# Side-chain substitutions in an antibody Fv directed at a DNA ligase BRCT domain

A surface that mixes charged and nonpolar side chains poses a difficult chemical problem, because a binder must cover the nonpolar patches while compensating every charge that it removes from water. The site considered here, on the BRCT domain of DNA ligase from Campylobacter jejuni subsp. jejuni serotype O:6, was of this kind, with lysines and carboxylates lying among aliphatic and aromatic residues. All structures and binding outcomes described below were computed rather than measured.

Target sequence: KSDGVIFGKTFVITGTLSRSRDEFKALIEKLGGKVSGSVSKKTDYVLFGEEAGSKLIKAKELEIKCIDESAFNELVKE

Starting Fv: VH: QVQLVQSGAEVKKPGASVKVSCKAFGYTFTDYWIHWVRQAPGQGLEWVGWIIPENGKTNYAQKFQGRVTMTRDTSISTAYMELSRLRSDDTAVYYCARNSPTSPEFGIWGQGTMVTVSS VL: DIQMTQSPSSVSASVGDRVTIACRASESVRGNLNWYQQRPGKAPQLLIYAIVLRASGVPSRFSGSGSGTDFTLTINSLQPEDFATYYCQQDYRGSHTFGGGTKLEIK

Folding the sequences together gives this model.
């Protein structure tokens, strides 16, 4: 079996989500991903919630894939 | 309804220039980027470049550097692509496209503008 | 430049069939792989982004898969409206390259 889509991928989490950031971080790490505190060219995804601010703006400038919680849930099924 | 509406077809001679317009409806024009993509008859898609309407910054594919100019008029929510020194192999449908709300993929496309370059 | 190679260039299939289309990148594009559908005479429409995520309104019979350099679009139970040309596209680090397209024709 191959690893899932997020294996080896770096996430930045921003804004208000349905659960704590630590819970999302734990899930991402369990699936082989990483969580970083800042957006850079090395970021694969930004997981954003409500009232996301400057991190989402920077992600758009760097053309990084930004996903909301619903899209994240679909992504991790793979 | 979010929509991009492009100017009509153009017929040009080699050496001329063409300016295609792309008017945005149903969203805040300055919140998204506008990309231009072309398609020669019977061929695939080729990225030309982008413009950021908020500040006018542009980025062009190397192939078009020096011949393409992308501009916008935020007062009428319209982006423009001008291609100069036209050749017969510039004959194509030119599309404008908007990125998705928060990421780089092209979620909304204009209807396309046929530009024909013939002697 | 990252080159995108699609195969096959065309495929004939019947309504109800399962069809797969392959896309290969010349170097890793990570998760930055999209698919577009273009019906005859129409502009392209976004189908799949981030390898696996369906765009709004896209039926569940469309699915994407793959990683890094090798990607697949699958259409389960082909419908009449699915006869179109499909393009993969990478958008890694501000680069934008399309595959050559795969034309899906009715058998």

Residues were numbered sequentially along each chain rather than by an antibody convention. HC and LC mark the binder's heavy and light chains, and residues without either prefix belong to the target. Each step modified the template, the best design up to that point.

In the starting model, target K65 formed salt bridges with HC E105 and LC D91, donated a hydrogen bond to LC N34, and lay against HC S103, HC P104 and LC A50. Target E63 accepted hydrogen bonds from HC W50 and LC H96. Elsewhere, LC R30 paired with D44, and LC L53 rested on the helical residues A71, E74 and L75.

## Step 1: LC G94→A

Variant LC G94→A, assessed against the target, showed a predicted loss in affinity. The glycine, in CDR-L3, had only grazed E63, and the alanine variant could not be placed reliably on the target. So marginal a contact did not explain the loss, although the loop may have depended on glycine's small size or backbone freedom.

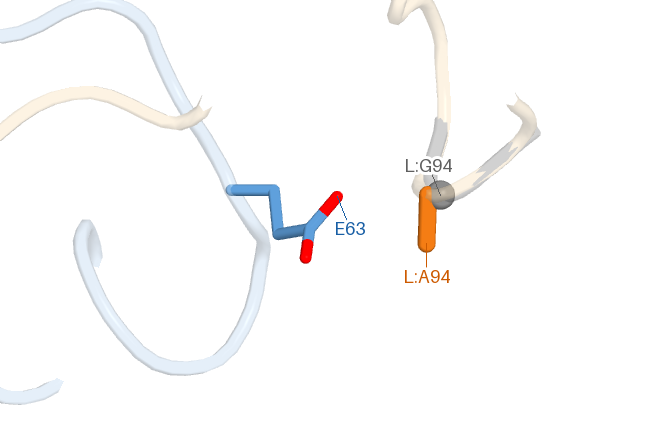
LC G94→A near target E63, with the old side chain in gray, the new one in orange and target residues in blue. Each close-up shows one of several predicted models, with close polar atoms joined by dashes; the discussion ignores those that don't recur across predictions.

## Step 2: HC S103→E + LC I51→T

After HC S103→E + LC I51→T, the binder showed a large computed loss in affinity relative to the template. The CDR-H3 serine had rested against K65, while the CDR-L2 isoleucine had just reached V5. No dependable binding geometry emerged, and this step could not separate the two substitutions.

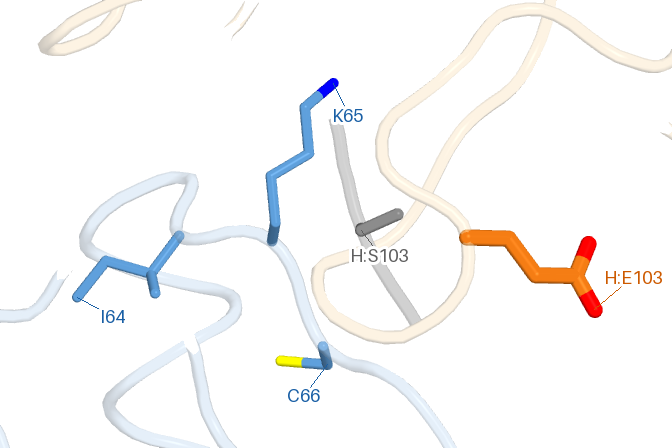
HC S103→E superimposed on the template's pose, with target I64, K65 and C66.

## Step 3: LC D91→E

LC D91→E was predicted to leave the binder holding the target far less tightly. The CDR-L3 aspartate had formed a salt bridge with K65, whereas the variant had no well-defined complex. Since glutamate preserves the charge, its extra methylene was probably hard to accommodate among the groups surrounding the lysine.

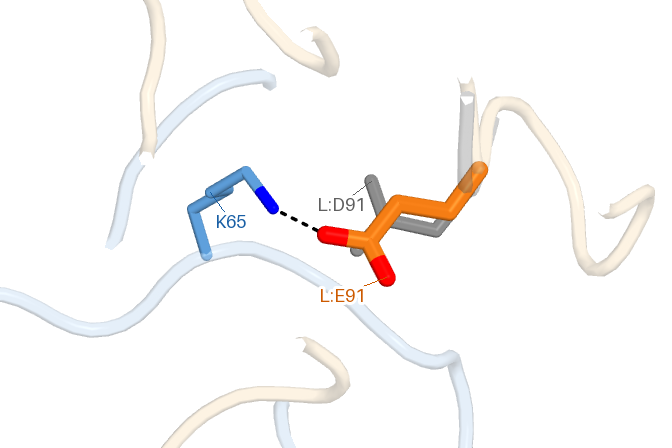
LC D91→E beside target K65.

## Step 4: LC A50→D

With LC A50→D, the expected affinity for the target decreased sharply. The CDR-L2 alanine had lain against K65, and the aspartate variant's position was uncertain. An acid beside a lysine can look attractive, but K65 already had two carboxylate partners. A third may have repelled them while paying heavily to shed its water.

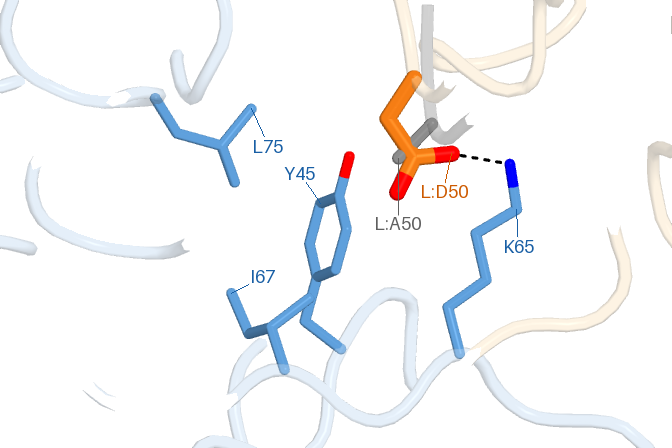
LC A50→D with target Y45, K65, I67 and L75.

## Step 5: LC N34→S

For modelled binding to the target, LC N34→S was detrimental. The CDR-L1 asparagine had hydrogen-bonded to K65. Serine was plausibly too short to do the same, although the variant's structure was too uncertain to confirm this.

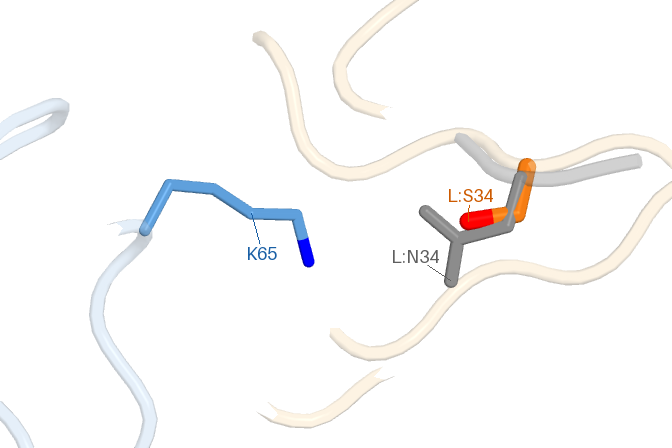
LC N34→S beside target K65.

## Step 6: LC R30→L + LC G94→E

Variant LC R30→L + LC G94→E showed a large predicted loss in affinity. The CDR-L1 arginine had hydrogen-bonded to the G8 backbone, lain along K9 and formed a salt bridge with D44. Leucine could supply neither polar interaction, and replacing the glycine with glutamate risked repulsion from E63. Either substitution could have contributed, and no reliable complex was obtained.

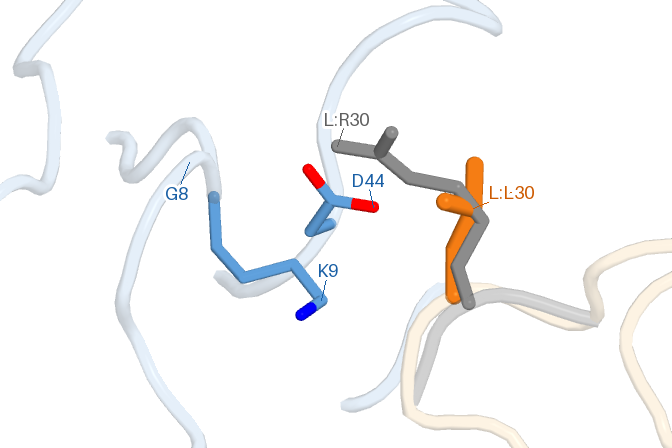
LC R30→L overlaid on the template's pose, with target G8, K9 and D44.

## Step 7: HC Y32→M

After HC Y32→M, the binder showed a computed gain in affinity over the starting design and replaced it as the template. Tyrosine and methionine at this CDR-H1 position both merely brushed K60, so their direct contacts did not account for the gain.

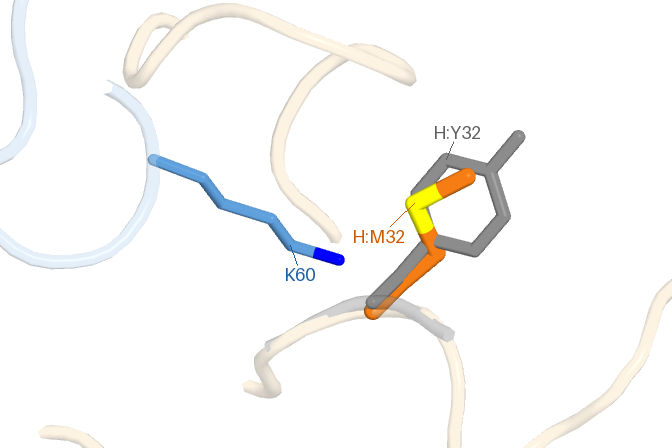
HC Y32→M near target K60.

## Step 8: HC S103→E + LC D91→E

HC S103→E + LC D91→E was expected to leave the target bound much less tightly. In the new template, HC S103 hydrogen-bonded to the backbone of C66, and LC D91 retained its salt bridge with K65. Both polar contacts were put at risk by longer side chains, and the variant found no convincing placement.

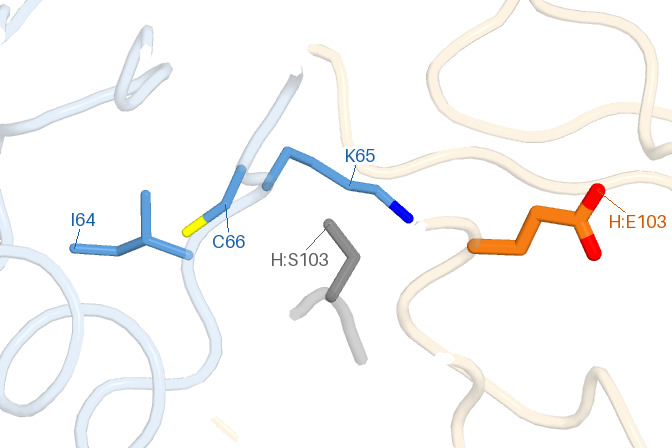
HC S103→E from the paired variant, laid onto the template's pose with target I64, K65 and C66.

## Step 9: HC S103→E

With HC S103→E alone, predicted affinity again fell steeply. This substitution was therefore sufficient to abolish a well-defined complex in the model. Glutamate cannot donate a hydrogen bond as the serine hydroxyl can, and it was probably too large, or too highly charged, for a position against the C66 backbone.

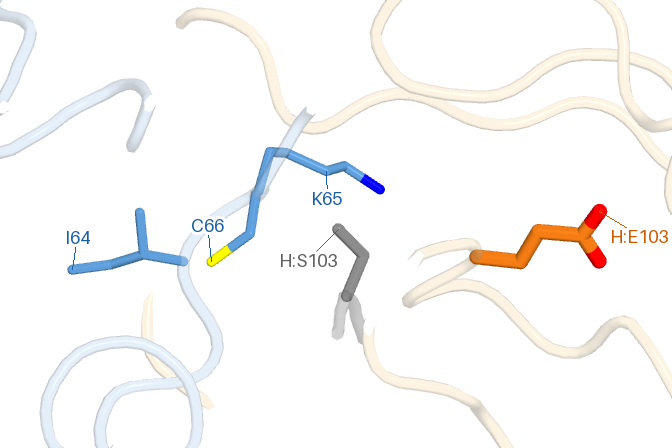
HC S103→E superimposed on the template's pose beside target I64, K65 and C66.

## Step 10: HC W50→R

For predicted binding, HC W50→R was beneficial, and it joined HC Y32→M in the template. The CDR-H2 tryptophan had by then retained only a glancing contact with E63, and the arginine made no persistent contact with the target. HC W33, however, gained contact with K60. The benefit may thus have been indirect, arising from an adjustment of neighbouring residues or from longer-range attraction to E61 and E63.

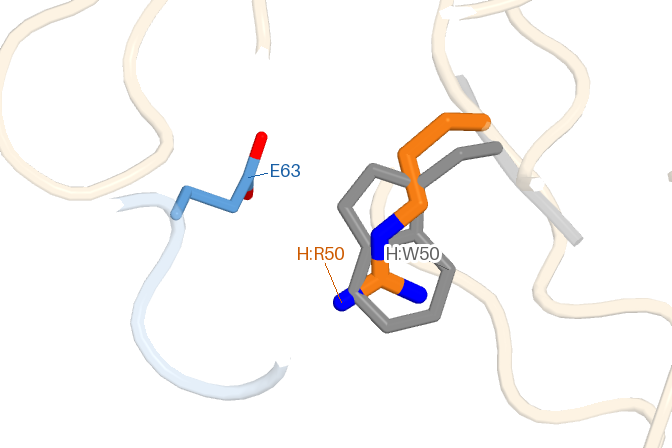
HC W50→R near target E63.

## Step 11: HC D31→Q + LC A50→E

Variant HC D31→Q + LC A50→E showed a large loss in computed affinity. HC D31 had made a backbone hydrogen bond to K60, whereas the glutamine held no stable contact. LC E50 kept the alanine's packing against K65 and added both a salt bridge to it and a hydrogen bond to Y45.

The binder also shifted on the target. HC R50 paired with E63, HC P101 met K60 and LC N32 hydrogen-bonded to K65, but HC W33 lost its packing against K60 and E61, as did HC P104 against E63. The new polar bonds apparently failed to repay the lost contacts and the cost of burying another charge, although neither substitution could be blamed individually.

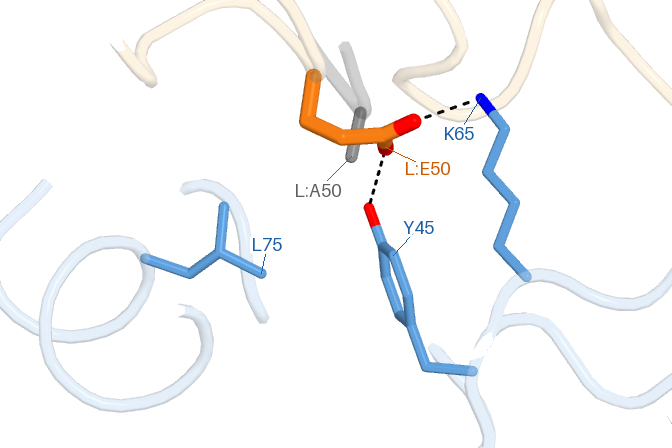
LC A50→E with target Y45, K65 and L75.

## Step 12: HC T102→I + LC A50→V

After HC T102→I + LC A50→V, the binder showed a predicted gain in affinity, and both substitutions were carried forward. The CDR-H3 threonine had rested on C66, while isoleucine reached F48 and L56 as well. The valine kept the alanine's contact with K65 and added Y45. Nearby, LC I51 and LC V52 settled against V5, the latter giving up L75. More extensive nonpolar packing was the likely cause, though the share owed to each substitution remained unknown.

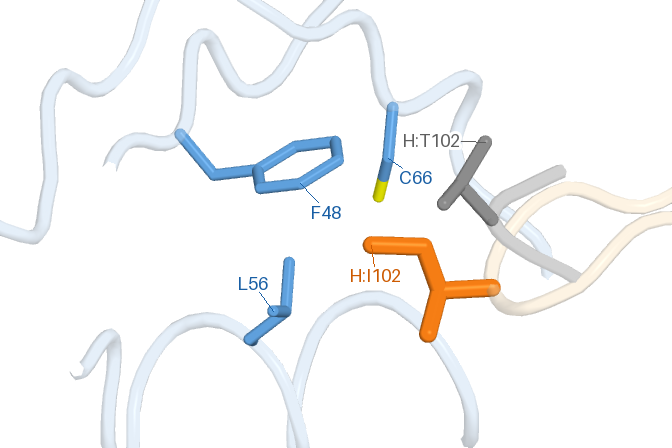
HC T102→I with target F48, L56 and C66.

## Step 13: LC D91→Q

LC D91→Q was predicted to leave the binder holding the target less tightly. The salt bridge to K65 became a hydrogen bond from a neutral amide, and added packing of LC R30 against D44 did not compensate. This suggested that charge mattered here, although glutamine's greater length could also have contributed.

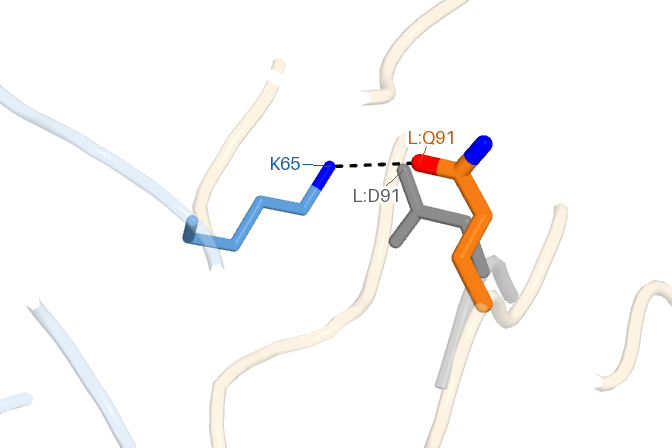
LC D91→Q beside target K65.

## Step 14: HC S103→V + LC G31→Y

With HC S103→V + LC G31→Y, the expected affinity decreased greatly. The serine had hydrogen-bonded to the C66 backbone, and the CDR-L1 glycine had lightly touched K9, Y45 and K65. Valine removed a hydroxyl, and tyrosine introduced a ring where there may have been little room. The complex could not be modelled with confidence, and the two effects were not separable.

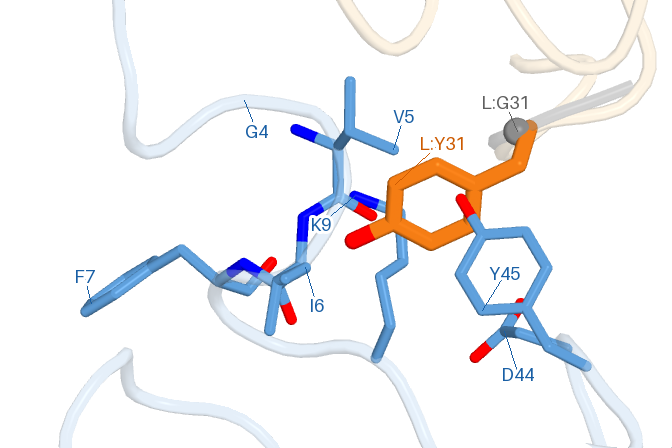
LC G31→Y overlaid on the template's pose, with target G4, V5, I6, F7, K9, D44 and Y45.

## Step 15: LC D91→E

For computed binding, LC D91→E was detrimental in this template too, though less severely than in the starting design. Glutamate preserved the salt bridge with K65, and LC R93 gained a hydrogen bond to the T43 backbone. The contacts alone therefore did not explain the loss, but the longer side chain may have reached the lysine only with some strain.

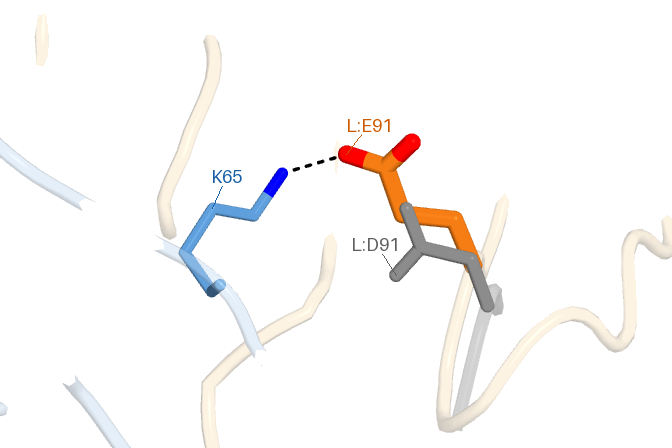
LC D91→E with target K65.

## The combined design: HC Y32→M + HC W50→R + HC T102→I + LC A50→V

The best design overall was the template established in step 12. Its interface was modelled with confidence, and it was predicted to bind far better than the starting Fv.

Final sequence: VH: QVQLVQSGAEVKKPGASVKVSCKAFGYTFTDMWIHWVRQAPGQGLEWVGRIIPENGKTNYAQKFQGRVTMTRDTSISTAYMELSRLRSDDTAVYYCARNSPISPEFGIWGQGTMVTVSS VL: DIQMTQSPSSVSASVGDRVTIACRASESVRGNLNWYQQRPGKAPQLLIYVIVLRASGVPSRFSGSGSGTDFTLTINSLQPEDFATYYCQQDYRGSHTFGGGTKLEIK

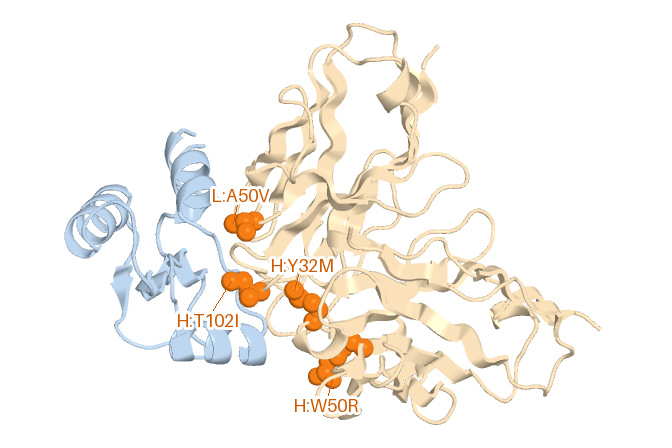
The final complex, with the target in pale blue, the binder in pale orange and the side chains that differ from the start as orange spheres.

The predictions favored a binder that enclosed target K65 with closely fitted polar partners: carboxylates at HC E105 and LC D91, and an amide at LC N34. Aspartate was preferred at LC 91 over both glutamate and glutamine. The favored designs also kept a small hydroxyl residue at HC 103 against the C66 backbone, arginine at LC 30 against G8, K9 and D44, and the backbone hydrogen bond from HC D31 to K60, although the last two positions were changed only in paired substitutions.

Around this polar centre, the models favored aliphatic side chains, with HC I102 against F48, L56 and C66, LC V50 against Y45 and K65, and LC I51, LC V52 and LC L53 covering V5 and the helix bearing L75. Methionine at HC 32 and arginine at HC 50 improved predicted binding with little or no direct contact. The predictions argued against acids at LC 50, glutamate at HC 103, a shorter side chain at LC 34, and added bulk at LC G94 or, less certainly, LC G31. Overall, they favored preserving the existing charge pairs and extending the nonpolar packing around them.